Point mutations in a minibinder against a bacterial nucleotidyltransferase

The starting design was a helical minibinder of 78 residues, set against a helix and a neighbouring strand of its target, a bacterial nucleotidyltransferase. All structures and binding outcomes here are computed predictions, not measurements.

Target sequence: MERDEALKILSEHKAEFREKHGVKSIAIFGSTARDEARPDSDVDILVEFEPNAEIGLFEFVRFKRRLERTLNCQVDLTTTGGLVPQLRDRILEEAHYAR

Starting binder sequence: MSALEEAIAEFVEDAVEAIEDVEEIKRKVRKFLASPSRRTRRRLLKEFGLEKSERRYLMQNSLEDFKGDMRKLLKFLN

The binder's Ala7, Ile8, Phe11, Leu58 and Leu73 gathered around target Leu57 and Phe58, and its Asp69 hydrogen-bonded to the target's backbone at Leu57. Binder Tyr57 lay against target Phe60 and Thr79, while binder Ser53 hydrogen-bonded to target Asp76. Acidic binder residues formed salt bridges with the basic target helix: Glu6 and Glu10 with Arg62, Glu51 and Glu54 with Lys64, and Asp14 with Arg65.

1. With tryptophan in place of Phe66, predicted affinity probably sank below that of the starting design. The phenylalanine had only grazed target Leu57, and the larger ring rested against it. Binder Arg56 also reached target Gly82, but binder Asp69 lost its backbone hydrogen bond. The added bulk may have disturbed the fit around target Leu57.

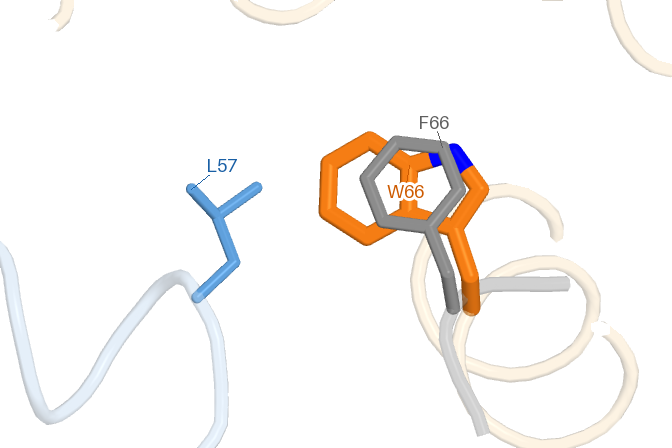
Tryptophan in place of binder Phe66 beside target Leu57, with the old side chain gray, the new one orange and the target blue. Throughout, dashed lines are the polar contacts of just the one model drawn; the text counts only contacts that most of the models share.

2. With phenylalanine in place of Tyr57, the mutant beat the starting design on predicted affinity. Removing the hydroxyl gave up a hydrogen bond to the backbone of target Ile55, but the ring now packed against that residue as well as target Phe60 and Thr79. This largely nonpolar patch seemed to prefer a plain ring. Binder Phe57 was carried forward.

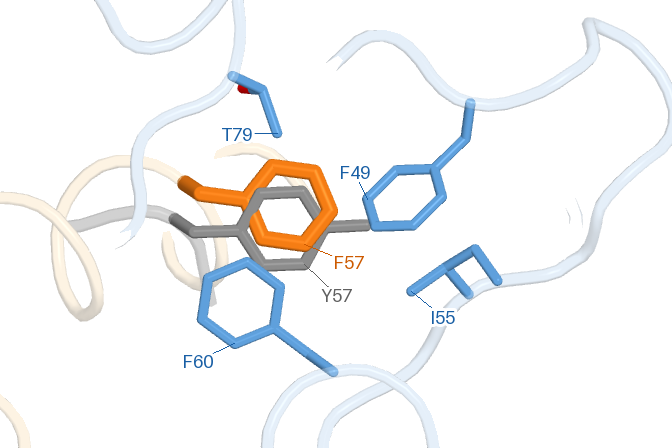
Phenylalanine in place of binder Tyr57, with target Phe49, Ile55, Phe60 and Thr79.

3. I judged glycine in place of Leu58 a loser for predicted binding, relative to the best design so far. The leucine had touched target Leu57 and Phe60, whereas glycine held no lasting contact. Binder Glu54 also lost its salt bridge to target Lys64. Glycine removes nonpolar surface and tends to loosen a helix, and either effect could have contributed.

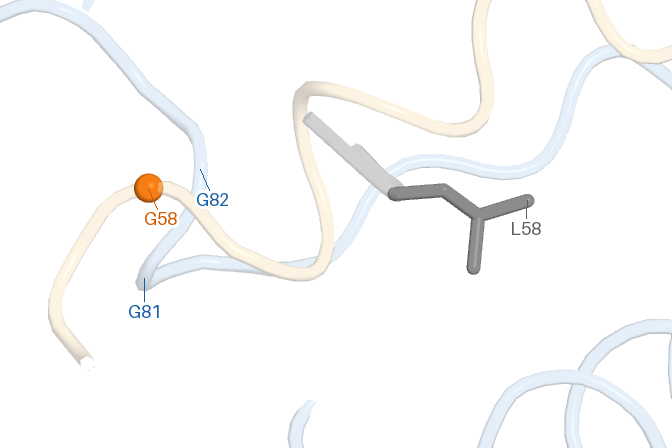
Glycine in place of binder Leu58, with target Gly81 and Gly82 and the old binder overlaid on the new pose.

4. Leucine in place of Glu10 was compared with the best design so far, and its computed binding was equivalent. Leucine lay against target Arg62 and Arg65 as glutamate had, but the salt bridge to Arg62 disappeared, as did that of binder Glu6. Packing may have mattered as much as charge here. Glu10 stayed.

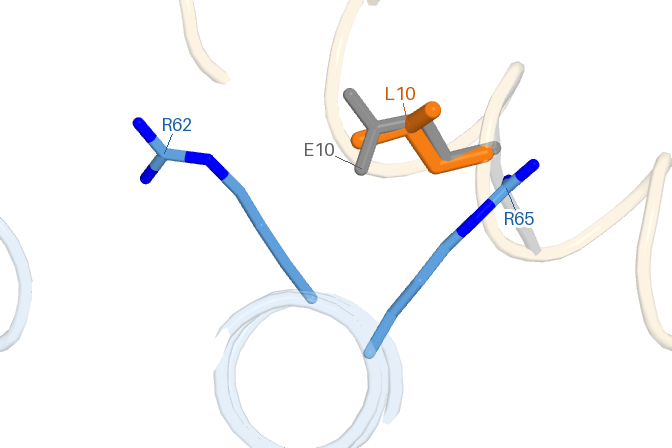
Leucine in place of binder Glu10, with target Arg62 and Arg65.

5. The mutant with tyrosine in place of Phe11 was predicted to bind worse than the best design so far. The ring kept target Phe58 and Val61 but lost target Leu57, and binder Asp69 lost its hydrogen bond to that residue. A hydroxyl is costly to bury without a partner, which may explain its poor fit among these nonpolar side chains.

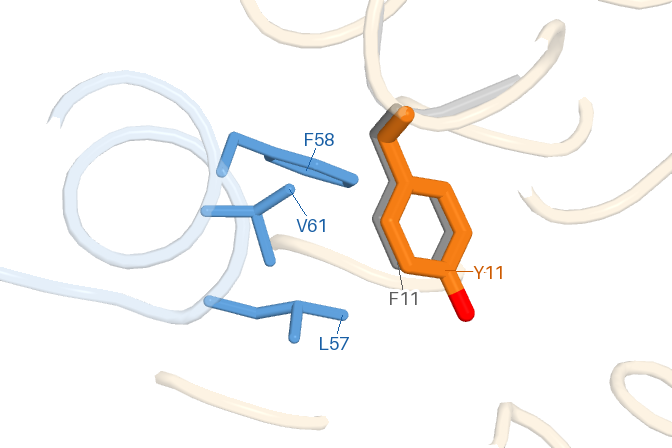
Tyrosine in place of binder Phe11, with target Leu57, Phe58 and Val61.

6. With glutamate in place of Asp69, modelled affinity probably stayed level with the best design so far. The longer acid kept the backbone hydrogen bond and added packing against target Gly56 and Leu57, but brought its charge near target Glu59. The packing and repulsion may have cancelled, and Asp69 was retained.

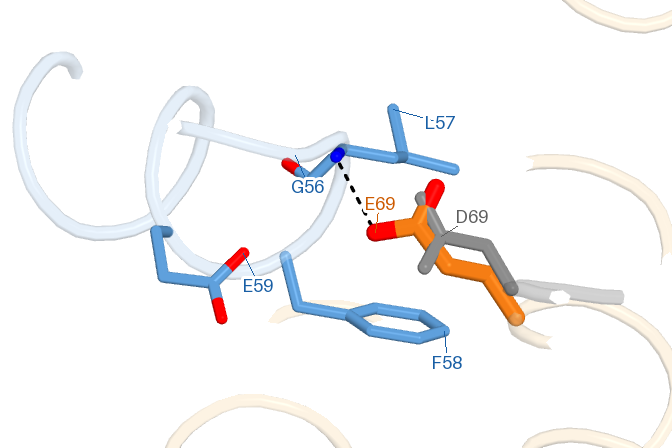
Glutamate in place of binder Asp69, with target Gly56, Leu57, Phe58 and Glu59.

7. Leucine in place of Phe57 lost to the best design so far on predicted affinity. The ring had spanned target Ile55, Phe60 and Thr79, while leucine reached only Phe60. Being nonpolar was apparently not enough without the breadth of an aromatic ring.

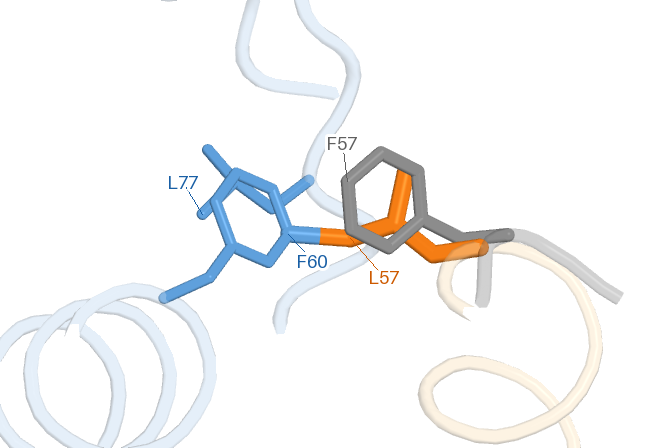
Leucine in place of binder Phe57, with target Phe60 and Leu77 and the old binder overlaid on the new pose.

8. I called tyrosine in place of Glu13 neutral for predicted binding, and the best design so far stood. Glutamate had formed a salt bridge with target Arg65, while tyrosine found no stable partner. That bridge seemed dispensable, although new contacts from binder Ser53 and Gln60 to target Thr78 and Gly81 may have compensated.

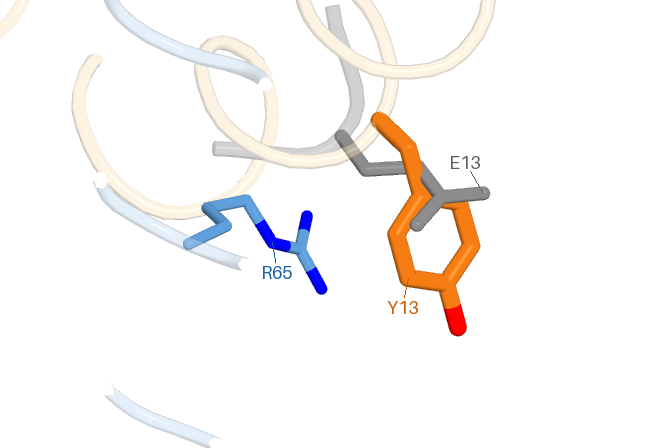
Tyrosine in place of binder Glu13, with target Arg65.

9. Glycine in place of Glu20 was set against the best design so far, and its computed binding was better. Neither residue at this loop position held a contact with the target. Elsewhere, binder Ser53 gained a hydrogen bond to the backbone of target Leu77, while binder Asp69 lost its hydrogen bond and binder Leu73 left target Phe58. These shifts did not clearly explain the gain. Gly20 was carried forward with Phe57.

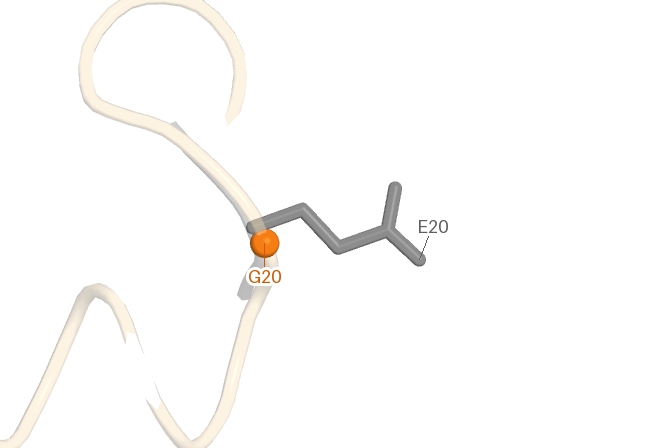
Glycine in place of binder Glu20, with no target residue near enough to draw.

10. The mutant with aspartate in place of Ser53 was predicted to bind better than the best design so far. Serine had hydrogen-bonded to target Asp76 and the backbone of target Leu77. Aspartate kept the backbone bond and added a salt bridge to target Lys64, which binder Glu51 also engaged again. Attraction to the lysine presumably outweighed the nearby like charge of target Asp76. Asp53 joined Gly20 and Phe57 in the binder.

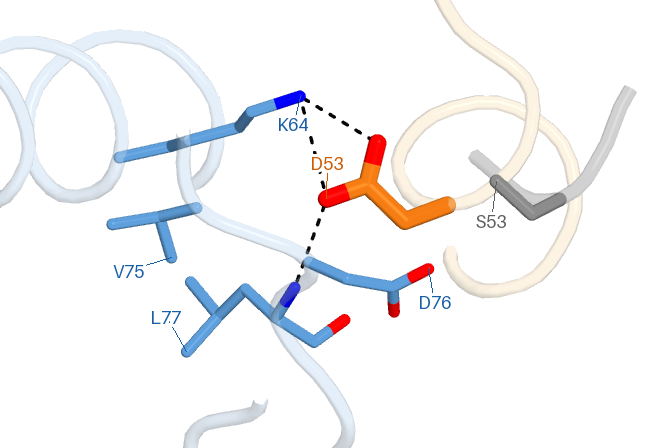
Aspartate in place of binder Ser53, with target Lys64, Asp76 and Leu77 and the old binder overlaid on the new pose.

11. With tyrosine in place of Asp53, predicted affinity fell far below that of the best design so far. The ring lay against target Phe29, Asp76 and Thr78, but the bond to target Leu77 was gone, and binder positions 51 and 53 both lost their salt bridges to target Lys64. The site appeared to suit a small polar residue much more than a bulky one.

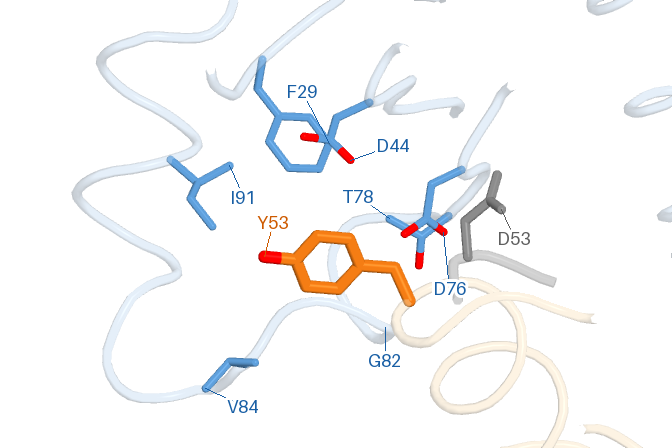
Tyrosine in place of binder Asp53, with target residues including Phe29, Asp76 and Thr78 and the old binder overlaid on the new pose.

12. Glycine in place of Leu58, now in a binder carrying Gly20 and Asp53, lost heavily to the best design so far on predicted affinity. The position no longer touched target Leu57, and binder Glu51 parted from target Lys64. Binder Leu45 came into contact with target Leu57 but apparently could not stand in for the missing side chain.

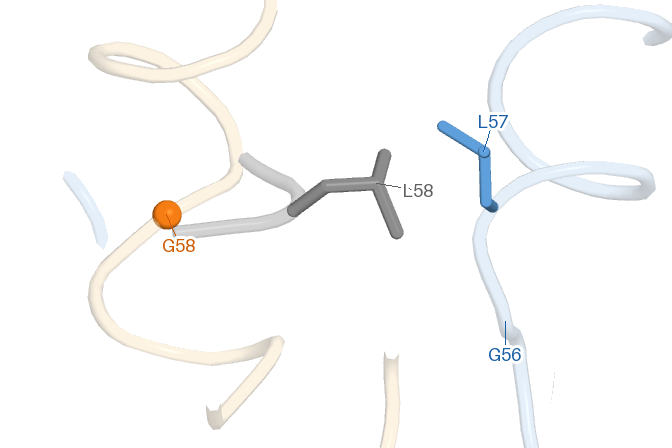
Glycine in place of binder Leu58, with target Gly56 and Leu57.

13. I rated serine in place of Leu58 far below the best design so far for predicted binding. Serine also lost touch with target Leu57, and binder Leu45 and Glu51 changed contacts as they had with glycine. Since serine is less flexible than glycine, the shared result pointed to lost nonpolar packing more than to flexibility alone.

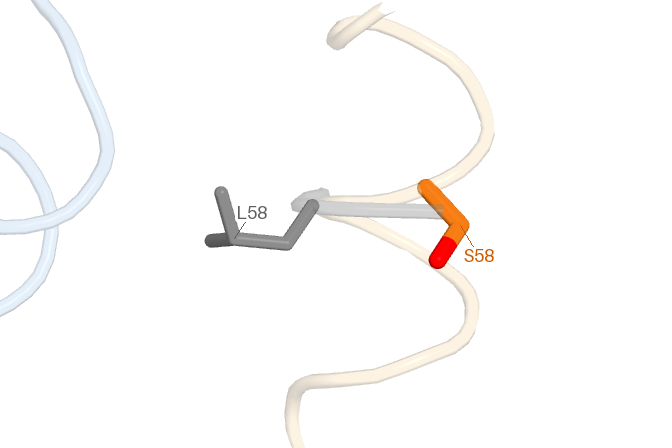
Serine in place of binder Leu58, with the old binder overlaid on the new pose and no target residue near enough to draw.

14. Asparagine in place of Asp69 was weighed against the best design so far, and its computed binding was worse. In that design, aspartate again hydrogen-bonded to the backbone of target Leu57. Asparagine stayed against target Phe58 but lacked the bond, and binder Leu50 left target Leu57. A carboxylate probably accepted the bond better than a neutral amide, consistent with the tolerance for glutamate.

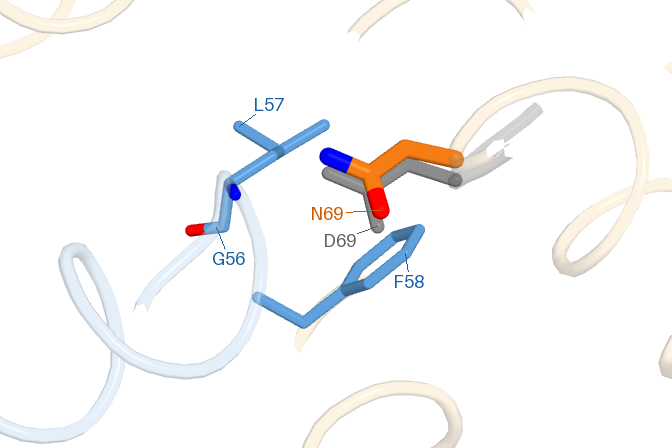
Asparagine in place of binder Asp69, with target Gly56, Leu57 and Phe58.

15. The mutant with glutamate in place of Lys75 was expected to bind about as well as the best design so far. Neither side chain engaged the target, and no other contact changed, so the charge here seemed unimportant. Lys75 was kept.

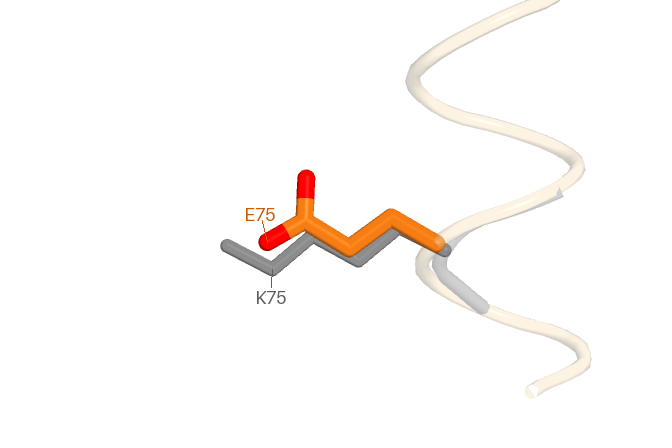
Glutamate in place of binder Lys75, with no target residue near enough to draw.

16. With histidine in place of Arg56, modelled affinity probably remained level with the best design so far. Arginine had made a salt bridge to target Asp76 and hydrogen bonds to target Leu77 and Thr78, whereas histidine bonded to the backbone of target Gly82. The contacts did not explain why this exchange cost so little. Arg56 stayed.

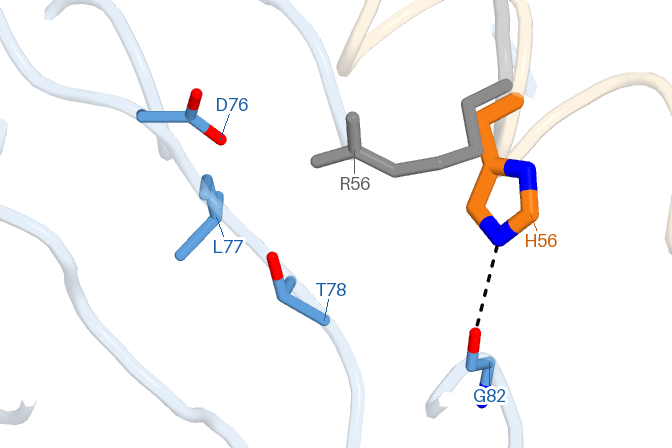
Histidine in place of binder Arg56, with target Asp76, Leu77, Thr78 and Gly82.

17. Phenylalanine in place of Leu58 lost to the best design so far by a wide margin in predicted affinity. The ring kept leucine's contact with target Leu57 and added target Gly56 and Phe60, while binder Arg56 lost its hydrogen bonds to the target strand. Histidine had shed those bonds without penalty, so a poor fit of the larger ring seemed the likelier cause.

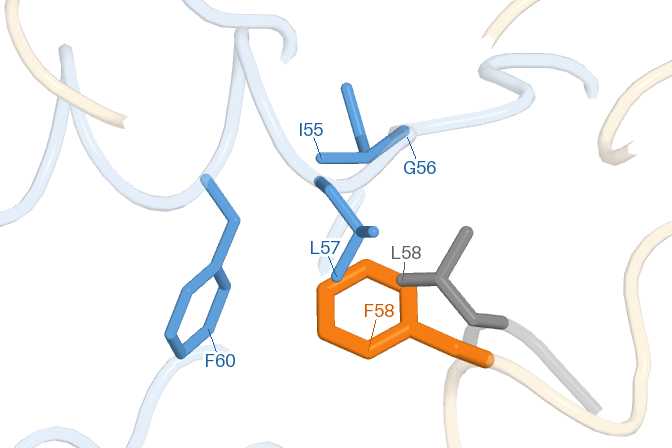
Phenylalanine in place of binder Leu58, with target Ile55, Gly56, Leu57 and Phe60 and the old binder overlaid on the new pose.

The best design overall was mutant 10, with glycine in place of Glu20, aspartate in place of Ser53 and phenylalanine in place of Tyr57. Its predicted binding was far better than that of the starting design, and its interface was modelled with confidence.

Final binder sequence: MSALEEAIAEFVEDAVEAIGDVEEIKRKVRKFLASPSRRTRRRLLKEFGLEKDERRFLMQNSLEDFKGDMRKLLKFLN

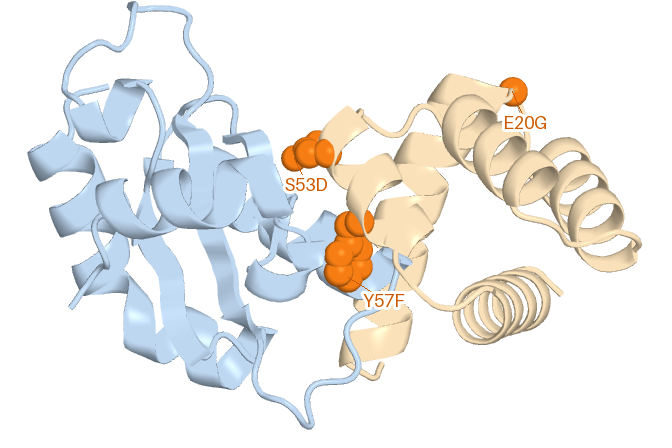
The whole final complex, with the target pale blue, the binder pale orange and the side chains that differ from the start as orange spheres.

Against this target, the predictions favoured closely fitted nonpolar side chains around its Leu57, Phe58 and Phe60: phenylalanine at binder positions 11 and 57, and leucine at 58. Beside that core, they favoured aspartate at binder position 53, facing target Lys64, and either acid at 69, facing the backbone of target Leu57. Glycine was preferred at binder position 20 for unclear reasons, while positions 10, 13, 56 and 75 each tolerated the one replacement tried. In the binder, the predictions argued against ring hydroxyls at 11 and 57, leucine at 57, tryptophan at 66 and asparagine at 69, and most strongly against tyrosine at 53 or a much smaller or larger side chain at 58.